Redesigning a minibinder against RuvA

The target is the Holliday junction branch migration complex subunit RuvA from Aquificales, possibly a single domain of it: MLEFIEGEVIESTESFAIIFSAGFGIKLYTPYKIHLGKSRIYTYLTFKDETFKLFGFRTSKERDLFIKLTNINGIGVKHAFSILANLSVDEIINSIENQDISLLTSVPGIGKKTAHRIVLELKGKIDFEDEHLIKDVLEALKELGFEKSKALPVVREVIKNTSDIQNIIKYSLQKLTEKS

The starting minibinder has this sequence: HDDDDDADRDRDRDRRRRRRRRRILKIILEILKDEEIKQRVLAHMAKKGKGDPAKSLKQFVKYLKKVLEEEEEEDE

Co-folded model of the target and the binder:
Amino acid sequence: MLEFIEGEVIESTESFAIIFSAGFGIKLYTPYKIHLGKSRIYTYLTFKDETFKLFGFRTSKERDLFIKLTNINGIGVKHAFSILANLSVDEIINSIENQDISLLTSVPGIGKKTAHRIVLELKGKIDFEDEHLIKDVLEALKELGFEKSKALPVVREVIKNTSDIQNIIKYSLQKLTEKS
Amino acid sequence: HDDDDDADRDRDRDRRRRRRRRRILKIILEILKDEEIKQRVLAHMAKKGKGDPAKSLKQFVKYLKKVLEEEEEEDE
């Protein structure tokens, strides 16, 4: 199973990249432009209609979300790429878990019917370890009177800089209660 | 032999979630011992307009202690 390719990105557009690795120029279908130069690109190889396609992503979470999205009946590569091009992983997860249809419909090519289907099929099925922690922290902060929608971006930012649960909660409370 | 694996995984997942929730609640109680943070939380609760902030926080702490006692009993 090809997990990633590490090499030098020598060409990139909004829809593909070419990475040079071990003497090979490898074309990857990507939802976005990738910065030229040394990179690790997380891959997903598909075989459909007698054609191989190799998809590439900046992170393994983006690749995993792509797979989950395209496994939904009626959701194709075009939909999944548009979502990944316009929303961060965090924004995608938040929209699904909080049933924020308007954020998903802000993505080009994603209508209300498609957005509802994504939420219906994926809510509660995105199993990243830090998402379980974030969910439980948000429930506790809600008991202190902090709205989850306002608290969530604060908690996510704190987690980027700290893995210690005590400091995650402490710094989140400090930020949420700053005089404004 | 394998028929009970899904039920066991569900029980383990629920048990792990309850332990994490308990840990988070204990951490919050410890953090609220810091008077500066406690006063910031009280000020936030006052802005929400839900009555006396000190009473609301006291009720919240009492609720957390009750939840923590119940979860200990489940683990035994």

All the structures here, and the effects judged from their interfaces, are computed rather than measured.

The first design makes two swaps in binder helix 1, R20K and L25M. R20 lies against the target's H132 and L133 and forms a salt bridge with D136, while L25 only grazes target A140. Predicted affinity decreases, and the starting design remains the incumbent. K20 makes only glancing contacts and M25 no steady ones, though binder V41 settles against target L144. Lysine keeps the charge but probably cannot replace arginine's reach and broad guanidinium group.

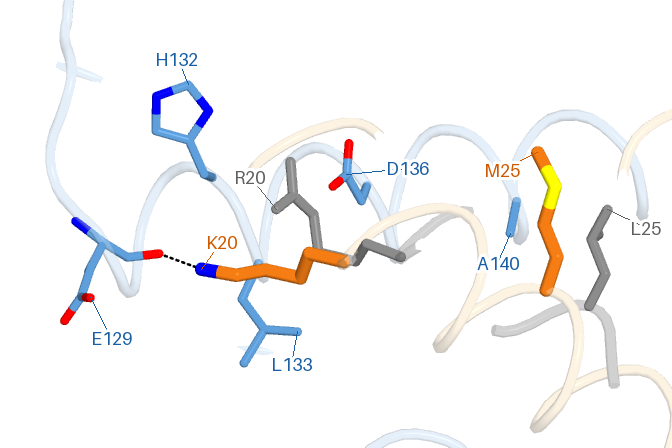
R20K and L25M near target E129, H132, L133, D136 and A140, with old side chains gray, new ones orange and target residues blue. Here and below, any dashes link polar atoms that lie close in one sampled model; a bond that most other predictions lack is treated as absent in the text.

Next come R17K, I24F, V41A and L57M together. R17 pairs with target D136 near the like-charged K135, and I24 nestles among target D136, V137, I165 and I169. V41 and L57 both brush target L144. This design is predicted to bind far worse. It cannot be placed reliably on the target, so the contacts offer no explanation, though enlarging the closely surrounded I24 is a reasonable suspect.

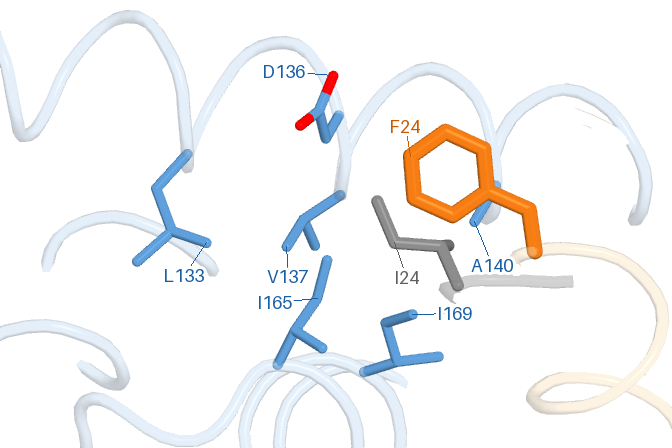
I24F among target L133, D136, V137, A140, I165 and I169.

H44D changes a helix 2 histidine that rests on target F146 and hydrogen-bonds to the backbone of G145. Predicted affinity is about the same, and the swap is dropped. Aspartate still touches F146 but loses the hydrogen bond, suggesting that this bond contributes little.

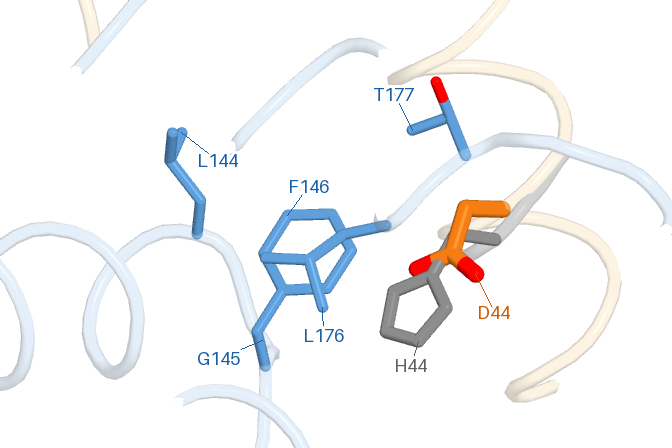
H44D beside target G145 and F146.

K47R replaces a helix 2 lysine with no lasting hold on the target. Again predicted binding hardly moves. The arginine finds no partner either, and binder I28 slips off target A140 at no apparent cost. The incumbent stays.

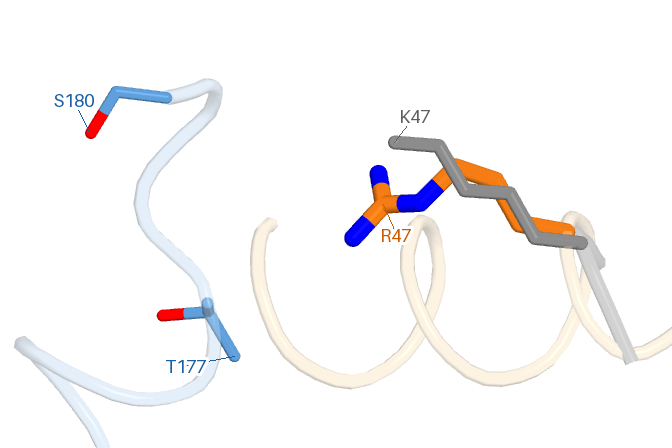
K47R near target T177 and S180.

Another design pairs R20K, at the arginine bridging to target D136, with I37G, at a helix 2 isoleucine lying against target K170. It is predicted to bind worse, and its placement is too uncertain to read contacts from. R20K again falls under suspicion, but glycine removes a side chain and tends to destabilize helices, so either swap could be responsible.

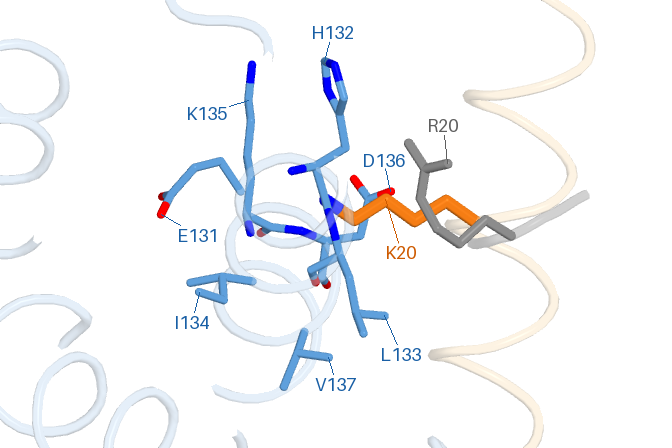
R20K laid onto the earlier design's pose, beside target residues E131 through V137.

M45Y puts an aromatic ring in helix 2 where methionine just reaches target L144. Predicted affinity increases, making this the incumbent. The tyrosine itself still only skims L144, but the binder shifts. Its R21 gains a salt bridge to target E143, I24 trades target V137 for E139 and A140, and R20 comes off target H132 and L133. The benefit may therefore come indirectly, from how the helices sit.

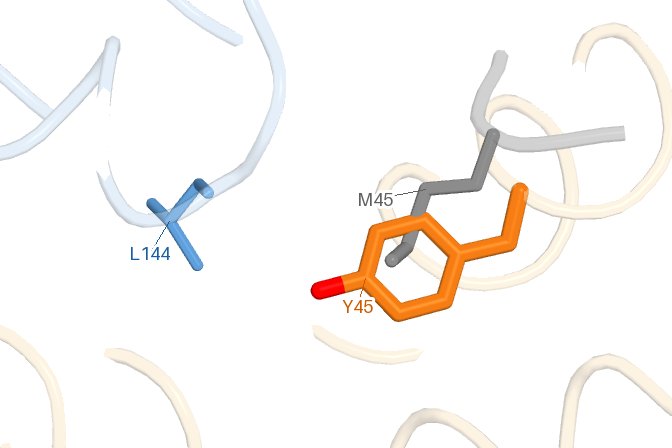
M45Y next to target L144.

On that background, D14A removes a helix 1 charge that has no steady target contact. The design is predicted to bind about as well and is not kept. Alanine is equally uninvolved, as one would expect away from the interface, although binder I24 loses its contact with target E139.

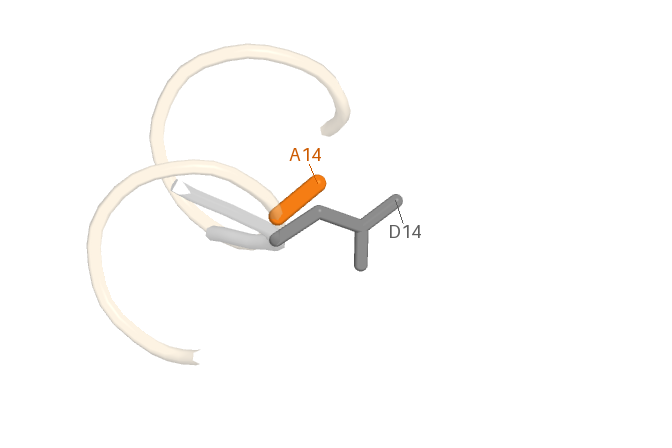
D14A, with the old binder laid onto the new pose and no target residue near enough to draw.

V41M lengthens a helix 2 side chain that lightly touches target L144. There is no real change in predicted affinity, so valine stays. Methionine does reach target F146, and the binder shifts again, returning R20 to target H132 and L133 and I24 to V137. But I24 leaves target E139 and A140, and binder L25 leaves E143, so gains and losses plausibly cancel.

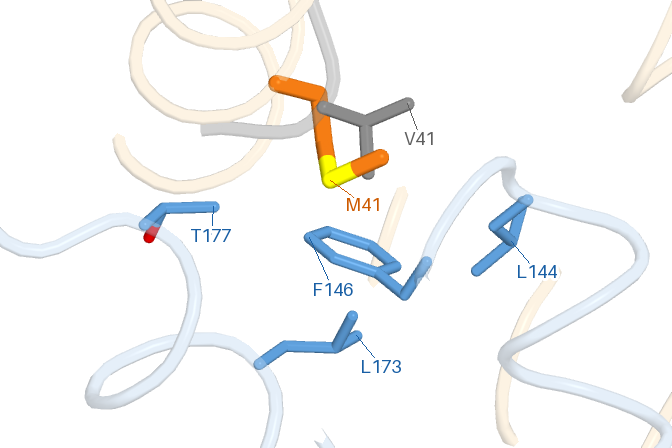
V41M among target L144, F146, L173 and T177.

L25Y and F60A alter residues in helices 1 and 3 that both lean on target E143. The pair is predicted to bind better and joins M45Y in the incumbent. Y25 now lies against target A140, while A60 only grazes E143 and L144. In the shifted pose, binder R20 regains target H132 and L133 and binder R23 meets I165, while R21 loses its bridge to E143 and I24 leaves E139 and A140. Adding bulk on one helix and removing it from another may seat the bundle better, but neither swap can take the credit alone.

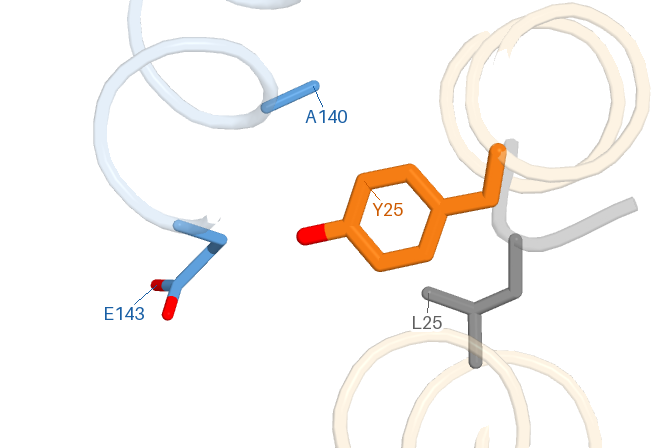
L25Y beside target A140 and E143.

D6A and K48E change charges in helices 1 and 2, at positions with no stable target contact. Predicted binding stays level, and neither is carried forward. The new side chains do not engage the target either, which probably explains the indifference.

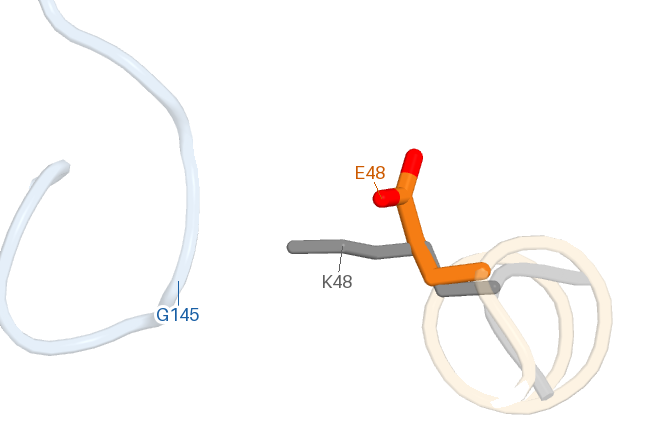
K48E near target G145.

The next design combines V41M, H44F, K47R and V67L. In the incumbent, V41 brushes target T177, H44 rests on F146, and neither K47 nor helix 3's V67 has a steady partner. Predicted affinity rises, and all four swaps are kept. M41 fits against target L144 and F146, F44 covers G145 and F146, R47 hydrogen-bonds to the T177 backbone, and L67 reaches E143. Elsewhere, binder R21 bridges to target D136, I28 meets I169 and R40 leans on Q174, while I37 leaves K170. Fuller hydrophobic cover of the F146 loop is a likely reason. V41M and K47R were each neutral in earlier backgrounds, so the gain could lie in the other swaps or in the combination.

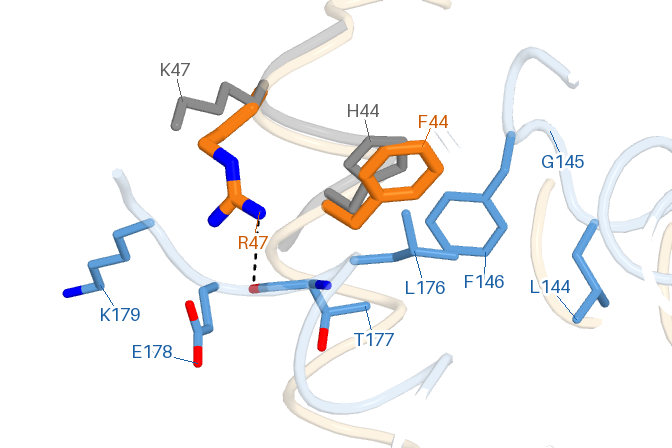
H44F and K47R near target L144 through F146 and L176 through K179.

R16L and R20H replace two helix 1 arginines. R16 has no regular partner, whereas R20 now forms salt bridges with target E129 and D136 and lies across H132 and L133. The result is predicted to bind worse. L16 stays out of contact and H20 scarcely reaches D136, while binder R21 loses its bridge to D136 and I24 loses target I169. Histidine, shorter and mostly uncharged, is probably a poor substitute between two carboxylates.

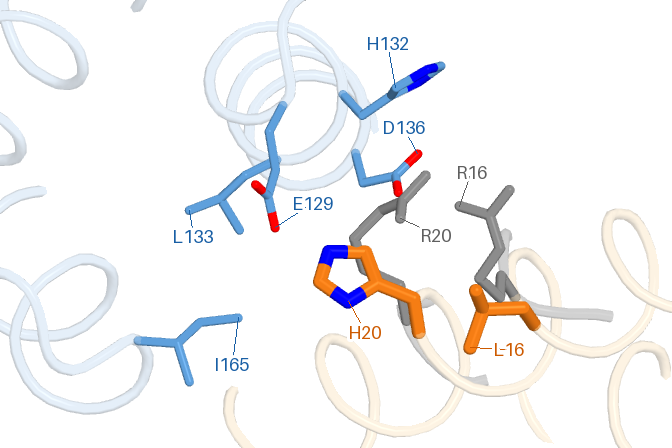
R20H and R16L with target E129, H132, L133, D136 and I165.

Y63R changes a helix 3 tyrosine that sits against target E143. Predicted affinity is essentially unchanged, and the incumbent holds. The arginine makes a salt bridge to E143 and a hydrogen bond to its backbone, and binder L64 also comes to touch it. The cost of taking charged groups out of water may offset these additions.

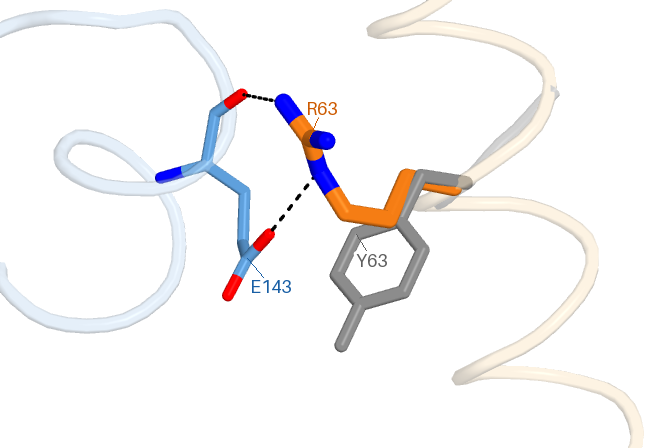
Y63R beside target E143.

I31F enlarges a helix 1 residue lying on target I169 and K170. It is predicted to bind no better and no worse, and is set aside. The ring keeps those contacts and extends to target Q166 and L173, while binder R40 gains a hydrogen bond to T177 and R21 loses its bridge to D136. This site seems to have room for bulk without rewarding it.

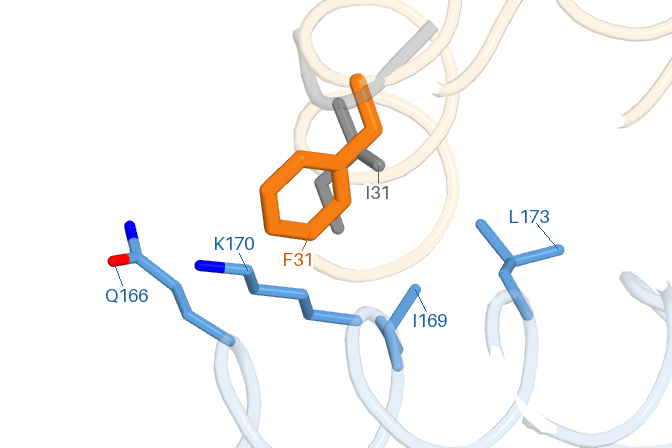
I31F among target Q166, I169, K170 and L173.

I24F now comes alone, at the isoleucine set between two target helices, against D136 and V137 on one and I165 and I169 on the other. Predicted affinity decreases sharply. The ring keeps these neighbours and adds A140, and binder I31 gains target Q166. However, binder R20 loses L133, R21 its bridge to D136, and Y25 its contact with A140. Phenylalanine probably props helix 1 out of its best fit, which could also explain the earlier four-swap design containing it.

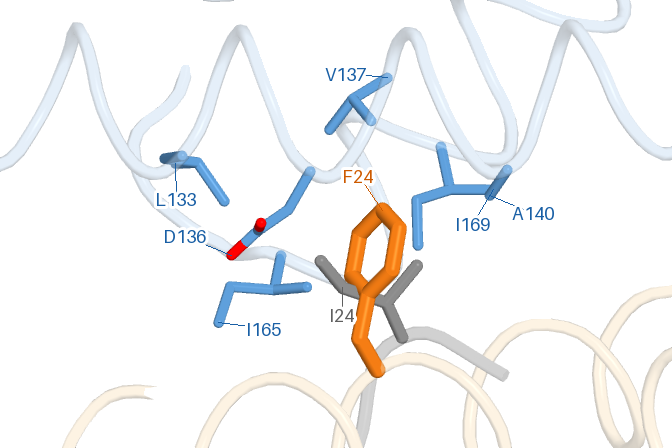
I24F surrounded by target L133, D136, V137, A140, I165 and I169.

K48Q replaces a lysine that, in this incumbent, hydrogen-bonds to the backbone of target G145. Predicted binding is much the same, and the lysine stays. Glutamine makes no steady contact, and binder R21 again loses its bridge to D136, suggesting that neither interaction is essential.

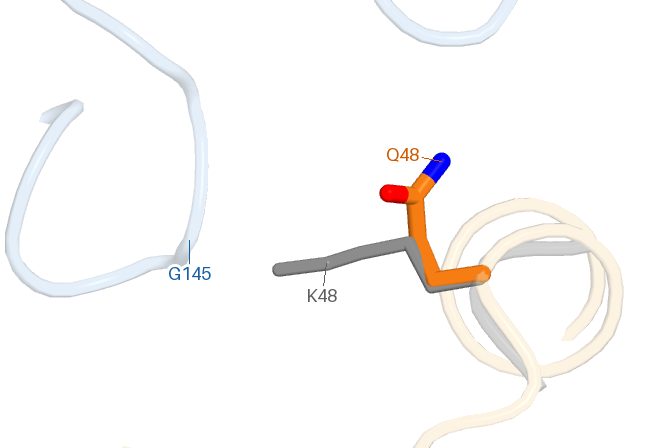
K48Q next to target G145.

The best design carries L25Y, V41M, H44F, M45Y, K47R, F60A and V67L, and is predicted to bind far better than the start, with a confidently modelled interface. Its sequence is: HDDDDDADRDRDRDRRRRRRRRRIYKIILEILKDEEIKQRMLAFYARKGKGDPAKSLKQAVKYLKKLLEEEEEEDE

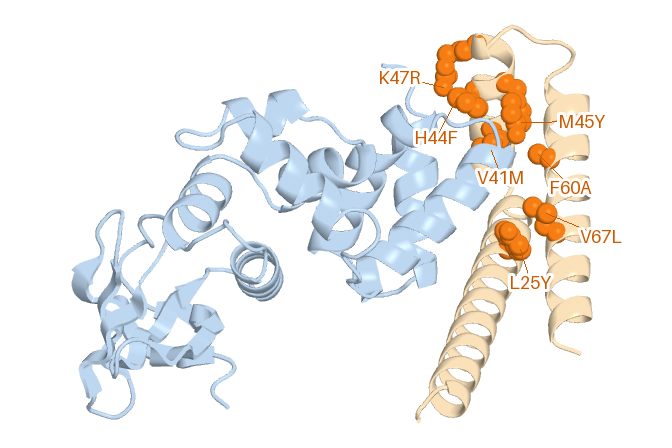
The whole final complex, with the target pale blue, the binder pale orange and side chains that differ from the start as orange spheres.

The predictions favor a binder that lays an aliphatic ridge, here I24, I27, I28 and I31, along the target's helical surface around V137, I165 and I169. Position 24 prefers isoleucine to phenylalanine, whereas 31 tolerates either. Beside the ridge, they favor arginine at 20, spanning target E129 and D136. Every design replacing it is predicted to bind worse, although none changes it alone.

Around target L144, G145 and F146, the favored combination is hydrophobic M41 and F44, with Y45 and R47 hydrogen-bonding to the target backbone at L144 and T177. Binder Y25 on target A140 goes together with a small residue at 60, and binder Y63, L64 and L67 cover target E143 and L144. The predictions argue against a bulky ring at 24 or a shorter side chain at 20, and offer little for changing peripheral charges or adding a salt bridge from position 63.